The target is an HPt domain-containing protein from Saccharospirillum.

Target sequence: MSEQNPEPSDHLDEATLNELEALLEDDFVDLVETFLKDAQVRYDELAQTVKSTVAEDIRRAAHSFKGSSLNVGATRLAALCRELEDHAREGRIVYAKELLENIHHEMTVVDTLFRQRYL

Starting nanobody, numbered sequentially along the chain: EVQLVESGGGVVQPGGSLRLSCAASGFTIGFRIMYWYRQAAGIERELIASITSKGTTKYVDSVKGRFTISRDNSENTMYLQMNSLRAEDTGLYYCAKRQVDLATITPTIGYWGQGTLVTVSS

Predicted starting complex, target first:
Amino acid sequence: MSEQNPEPSDHLDEATLNELEALLEDDFVDLVETFLKDAQVRYDELAQTVKSTVAEDIRRAAHSFKGSSLNVGATRLAALCRELEDHAREGRIVYAKELLENIHHEMTVVDTLFRQRYL
Amino acid sequence: EVQLVESGGGVVQPGGSLRLSCAASGFTIGFRIMYWYRQAAGIERELIASITSKGTTKYVDSVKGRFTISRDNSENTMYLQMNSLRAEDTGLYYCAKRQVDLATITPTIGYWGQGTLVTVSS
């Protein structure tokens, strides 16, 4: 199976990342490392809420992960979290497991891109 | 787990020299900016020197020309060479690593060592 290299602009907001690099300079590496660790923690928490099937818990965890993803320009990851948040807000949890899988995959893509580019 | 351990402090006469060390574990010291701070009694901690990943150094005016920050990436250790010491240099010296708050995108000091005491006595 031929694997396409992920195109960074499909996953990341390059303008946001360039602005963050300029703002933070050498501290930018610590932002990236902090985000990658935080993302794993938030994914694990989100996965627990999906397993519990409590919609409000899912909504809160998805909202939180969406926020941290937007702050680092991980816009596709944020969009997936938003989709899960929106479904959970309306009590629709039937899609939560599938969306969680998509979130995990996208988190892995972001992790790979960030490590290759900045770490 | 991130840890920073300072050493090399001591008692010295005015005009003397000391070399402080900051041994780091849990991260690679050479990939990021690192800081030295000091704290005199009754005063807030003061940033005195920094070194970037590319080796660029900055100093507060009161130590410029007398102090030199450096690092040895193979030992994962940062140094502060202090020459021409003055009584006002007396204090507790800390190395520090920042972290960035994801919500505010604001660097804050996330990790301190326990400090090493420098006393410059006449």

All structures and binding changes described here are computational predictions, and none has been checked by experiment.

## Trial 1: Lys97Arg

Lys97Arg, in the binder's CDR3 loop, lowers computed binding relative to the starting design. Lys97 forms a salt bridge with target Asp30, while the arginine variant cannot be placed reliably on the target. Since the positive charge is retained, the longer reach or broader tip of arginine may be a poor fit here. Lys97 is kept.

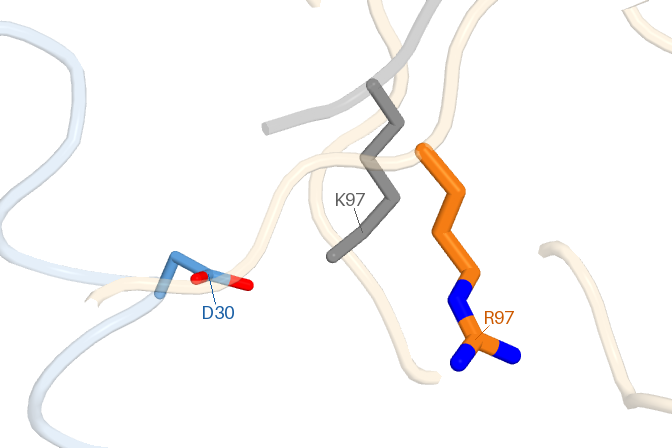
Lys97Arg beside target Asp30, with the old side chain in gray, the new one in orange and the target in blue. Throughout, dashed lines are the polar contacts of just the one model drawn; the text counts only contacts that most of the models share.

## Trial 2: Leu102Val

With Leu102Val in CDR3, computed binding stays about the same. Leucine rests against target Thr34, Phe35 and Asp38 and makes a backbone hydrogen bond to Asn71. Valine preserves this arrangement but exchanges Asp38 for Ser68.

Nearby, binder Val100 gains contact with target Leu24, binder Ile105 meets target Leu31, and binder Ala103 adds a backbone hydrogen bond to Asn71. These adjustments may compensate for the smaller side chain. The mutation is not carried forward.

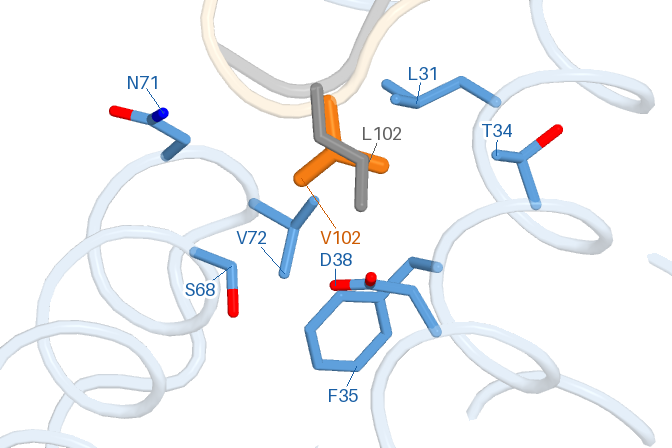
Leu102Val among target Leu31, Thr34, Phe35, Asp38, Ser68, Asn71 and Val72.

## Trial 3: Ser53Arg and Pro107Met

Combining Ser53Arg in CDR2 with Pro107Met in CDR3 is predicted to be harmful. In the starting design, Ser53 makes backbone and side-chain hydrogen bonds to target Asp26, and Pro107 lies against target Leu24 and Asp27. The variant's contacts are uncertain. Arginine may crowd Asp26, or losing proline may loosen CDR3, but the effects cannot be separated. Neither mutation is kept.

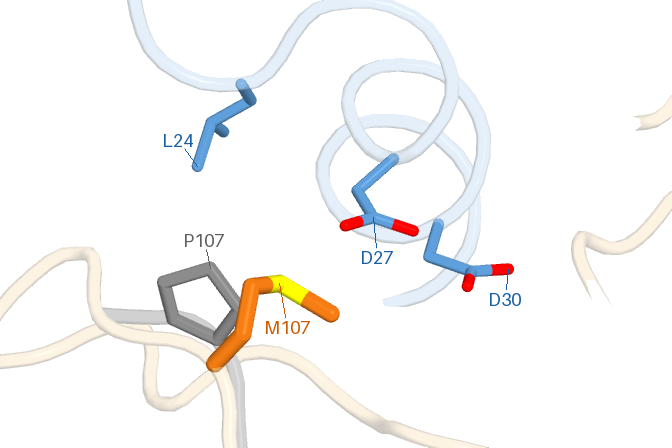
Pro107Met near target Leu24, Asp27 and Asp30.

## Trial 4: Arg32Tyr

Arg32Tyr, in CDR1, sends computed binding sharply down. Arg32 forms salt bridges with target Asp30 and Glu33, and the tyrosine variant yields no dependable model of the complex. A rigid aromatic ring gives up the charge pairing and may be too bulky to offer useful packing in return. The starting design remains the best so far.

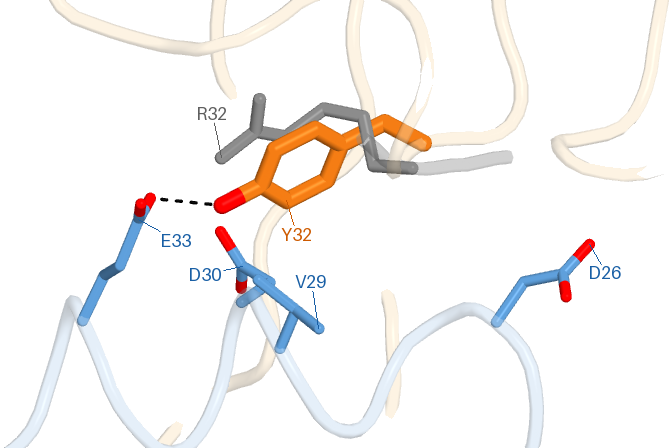
Arg32Tyr with target Asp26, Val29, Asp30 and Glu33.

## Trial 5: Arg32Asp

At the same position, Arg32Asp is predicted to be very harmful. The salt-bridge partner of target Asp30 and Glu33 becomes an acid itself, with target Asp26 also nearby. Charge repulsion is a likely explanation, although the variant's binding geometry is unresolved. The mutation is discarded.

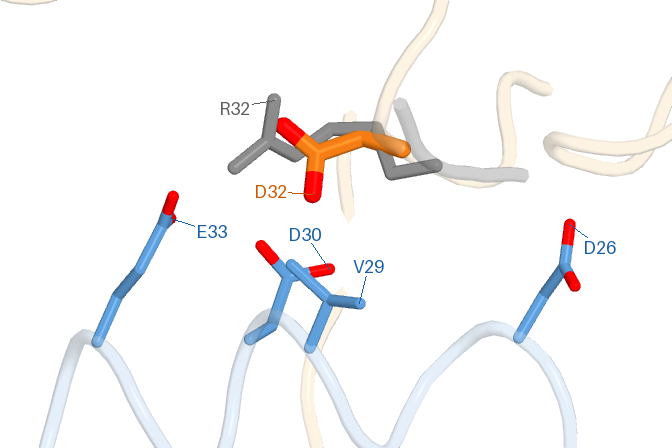
Arg32Asp overlaid on the earlier design's pose, with target Asp26, Val29, Asp30 and Glu33.

## Trial 6: Leu102Gln

When Leu102Gln is introduced in CDR3, computed binding goes down. Leucine presents a nonpolar surface to target Thr34, Phe35 and Asp38, whereas no contacts can be firmly assigned to glutamine. Its amide probably pays a price for leaving water without finding suitable hydrogen-bond partners. Leu102 stays.

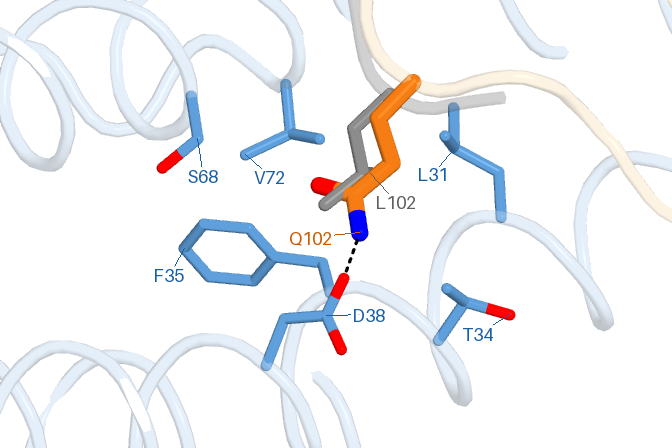
Leu102Gln among target Leu31, Thr34, Phe35, Asp38, Ser68 and Val72.

## Trial 7: Leu102Phe

Leu102Phe causes a large fall in computed binding. The variant has no trustworthy placement to compare with leucine's fit against target Thr34, Phe35 and Asp38. Because valine is tolerated and phenylalanine is also nonpolar, the result suggests a site with too little room for an aromatic ring. The starting design is retained.

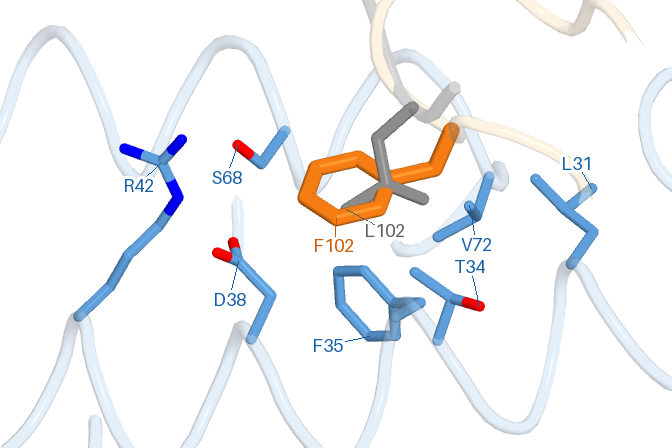
Leu102Phe with target Leu31, Thr34, Phe35, Asp38, Arg42, Ser68 and Val72.

## Trial 8: Val100Thr

The CDR3 mutation Val100Thr is predicted to be harmful. Val100 sits against target Asp27, Asp30 and Leu31, and how the threonine variant docks is unclear. Threonine has nearly the same shape but replaces a methyl group with a hydroxyl, so added polarity near Leu31 is the probable cost. Val100 is kept.

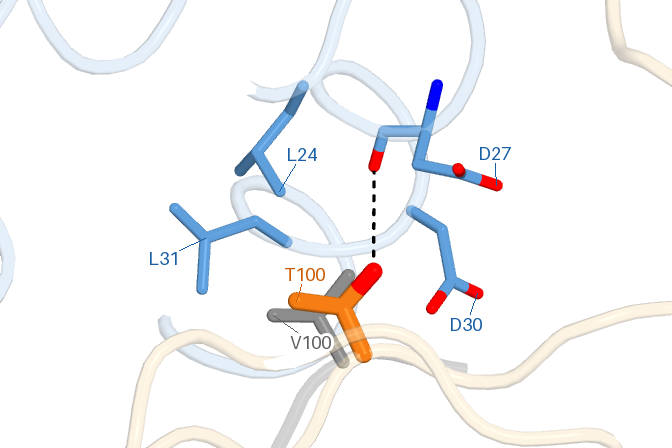
Val100Thr beside target Leu24, Asp27, Asp30 and Leu31.

## Trial 9: Phe31Leu

With Phe31Leu in CDR1, computed binding goes up substantially. Phenylalanine only grazes target Val29, and leucine makes similarly faint contact with target Asp26, Val29 and Leu119. Binder Thr52 also loses its packing against Asp26. These contacts do not explain so large a gain, though a smaller side chain might help the loop settle. This variant becomes the best design so far.

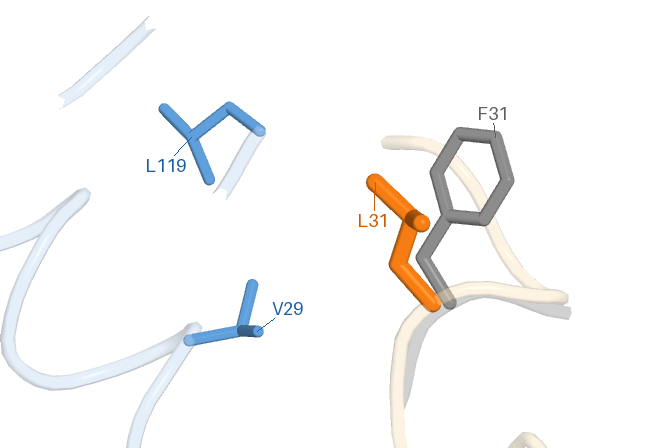
Phe31Leu near target Val29 and Leu119.

## Trial 10: Leu102Tyr

Added to the Leu31 design, Leu102Tyr is predicted to be strongly harmful. Leucine's packing against target Thr34, Phe35 and Asp38 has no reliably modelled counterpart in the variant. As with phenylalanine, the ring is probably too large for this space between target helices. The mutation is dropped.

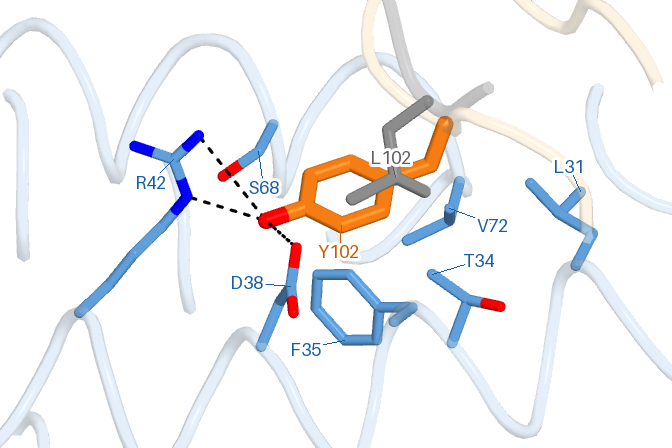
Leu102Tyr among target Leu31, Thr34, Phe35, Asp38, Arg42, Ser68 and Val72.

## Trial 11: Leu102Gln and Pro107Tyr

Together, the CDR3 mutations Leu102Gln and Pro107Tyr take computed binding far below that of the best design so far. They replace the leucine at target Phe35 and the proline at target Leu24 and Asp27, leaving the bound arrangement uncertain. Glutamine is unfavorable alone in trial 6 and probably contributes, but tyrosine's share is unknown. Neither is carried forward.

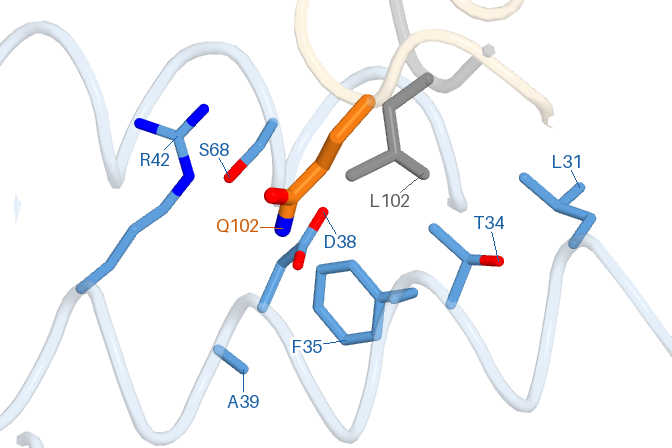
Leu102Gln with target Leu31, Thr34, Phe35, Asp38, Ala39, Arg42 and Ser68.

## Trial 12: Ser53Thr

Ser53Thr in CDR2 lowers computed binding steeply. Threonine keeps the backbone hydrogen bond to target Asp26 but loses the one made by serine's side chain. Binder Ile33 also loses a backbone hydrogen bond to Asp26, while binder Val100 gains one to target Asp30. The extra methyl group may turn the hydroxyl away and disturb the fit around Asp26. Ser53 stays.

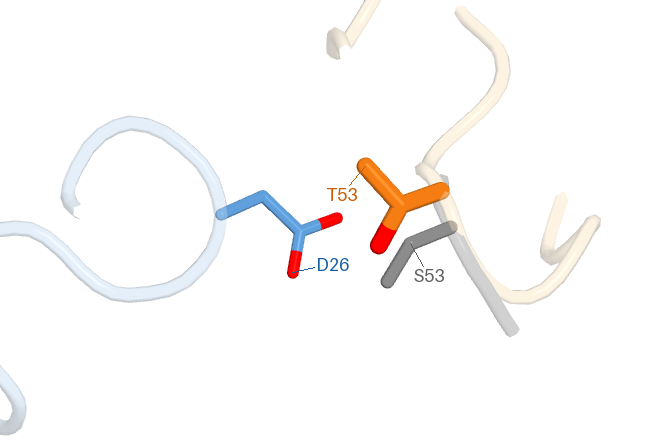
Ser53Thr beside target Asp26.

## Trial 13: Lys97Glu

The charge reversal Lys97Glu in CDR3 is predicted to be very harmful. It removes the salt bridge to target Asp30, and the resulting complex is too uncertain to interpret. Glutamate would be expected to repel this acidic face of the target helix. Taken with trial 1, this suggests that both charge and shape matter, and Lys97 is retained.

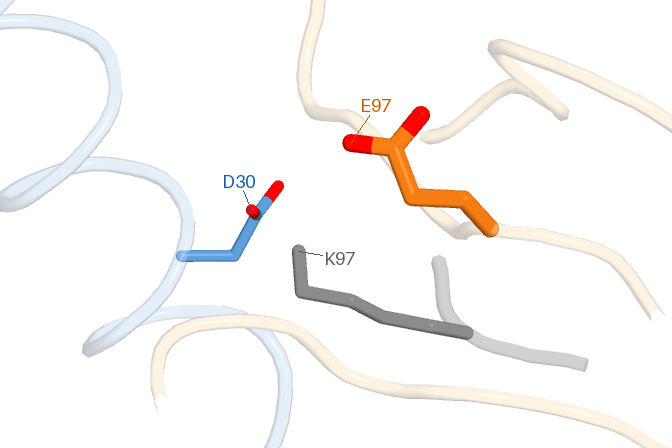
Lys97Glu beside target Asp30.

## Trial 14: Lys97Asn and Val100Ser

With Lys97Asn and Val100Ser in CDR3, computed binding goes down by a wide margin. Asparagine cannot reproduce lysine's salt bridge to target Asp30, and serine offers less nonpolar surface where valine now meets target Leu24, Asp27, Asp30 and Leu31. No convincing bound structure emerges, and either loss or both could be responsible. The pair is discarded.

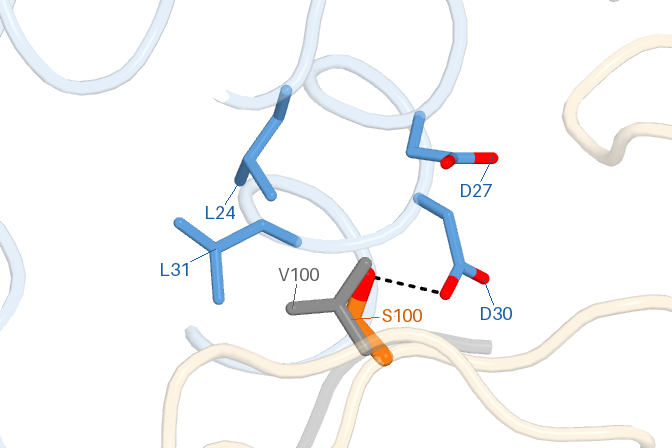
Val100Ser near target Leu24, Asp27, Asp30 and Leu31.

## Trial 15: Arg32Val and Arg98Lys

Pairing Arg32Val in CDR1 with Arg98Lys in CDR3 is predicted to be helpful. Position 32 trades its salt bridges with target Asp30 and Glu33 for packing against Val29 and Asp30. Lys98 maintains the salt bridge to target Asp27 and also lies against that residue.

Elsewhere, binder Val100 gains a backbone hydrogen bond to target Thr34 and loses contact with Asp27, while binder Ile33 loses its backbone hydrogen bond to target Asp26. A positive charge at position 32 thus appears dispensable in this combination, although this trial alone cannot apportion credit. Both mutations enter the best design so far.

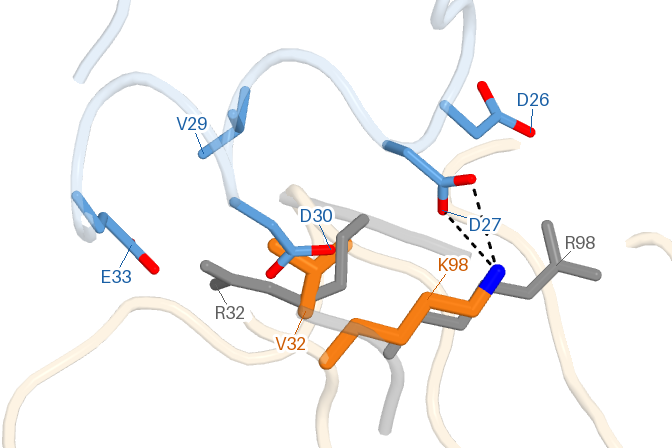
Arg32Val and Arg98Lys with target Asp26, Asp27, Val29, Asp30 and Glu33.

## Trial 16: Lys98Arg

Lys98Arg restores the original CDR3 residue while keeping Val32, and computed binding drops sharply. Arginine still forms the salt bridge to target Asp27 but lacks lysine's packing there. Binder Val100 regains contact with Asp27 and loses its backbone hydrogen bond to target Thr34, and binder Pro107 loses contact with target Leu24.

This reversal isolates Lys98 as important alongside Val32, possibly because its slimmer tip lets CDR3 seat more closely. Lys98 is kept.

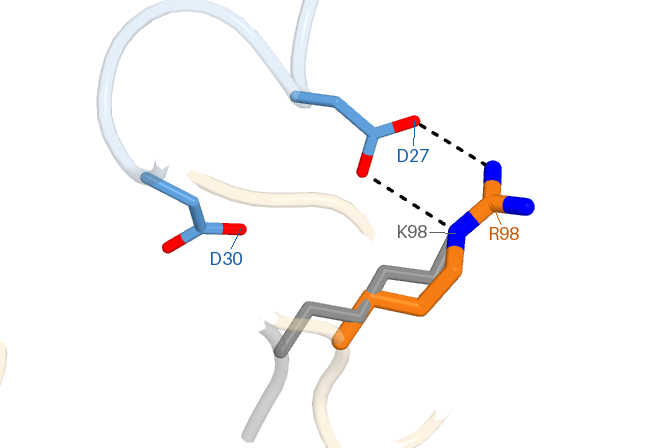
Lys98Arg beside target Asp27 and Asp30.

## Trial 17: Ile33Ser

Ile33Ser, in CDR1, raises computed binding. Isoleucine simply rests against target Asp26, whereas serine makes backbone and side-chain hydrogen bonds to it. Binder Leu102 also gains contact with target Ser68. A small hydroxyl-bearing side chain plausibly suits the Asp26 carboxylate better than a branched hydrocarbon does, and the mutation is carried forward.

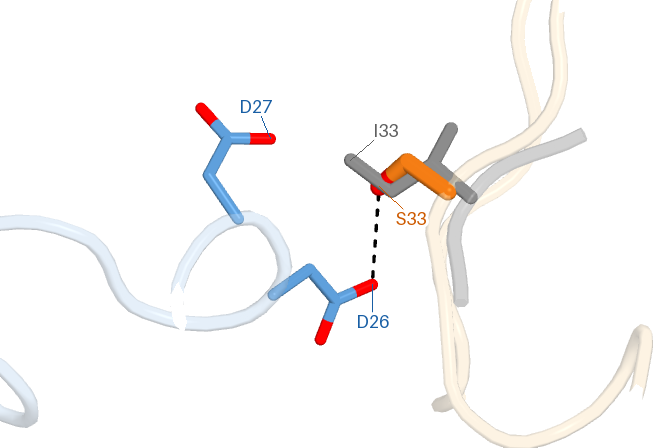
Ile33Ser near target Asp26 and Asp27.

## The final design and what the target favors

The best design overall carries Phe31Leu, Arg32Val, Ile33Ser and Arg98Lys. Its computed binding is far above that of the starting design, and its interface is modelled with confidence.

Final sequence: EVQLVESGGGVVQPGGSLRLSCAASGFTIGLVSMYWYRQAAGIERELIASITSKGTTKYVDSVKGRFTISRDNSENTMYLQMNSLRAEDTGLYYCAKKQVDLATITPTIGYWGQGTLVTVSS

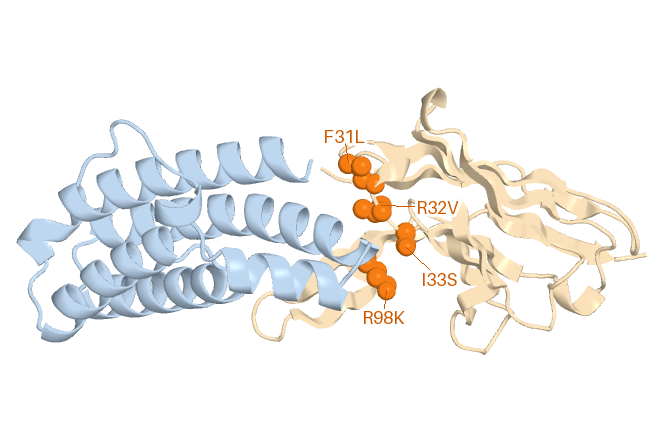
The whole final complex, with the target in pale blue, the binder in pale orange and side chains that differ from the start as orange spheres.

The predictions favor a binder that meets the target's acidic helical surface with closely fitted polar groups. Serines at binder positions 33 and 53 hydrogen-bond to target Asp26. Lysine at position 97 pairs with target Asp30 and Glu33, and lysine at 98 with target Asp27.

Around these, compact nonpolar side chains are favored. Binder Leu31 meets target Leu119, and binder Val100 lies against target Asp30 and Leu31. Binder Leu102, for which valine is predicted to be a harmless substitute, fits among target Thr34, Phe35, Asp38 and Ser68. Binder Val32 covers target Val29 and Asp30, and binder Ile105 and Pro107 cover target Leu24, although no trial establishes their separate benefits.

The predictions argue against aromatic rings or glutamine at binder position 102, polar replacements at 100, tyrosine or aspartate at 32, and glutamate at 97. Even conservative exchanges call for care, since threonine at 53 and arginine at 97 or 98 preserve the hydroxyl or the charge yet lower computed binding.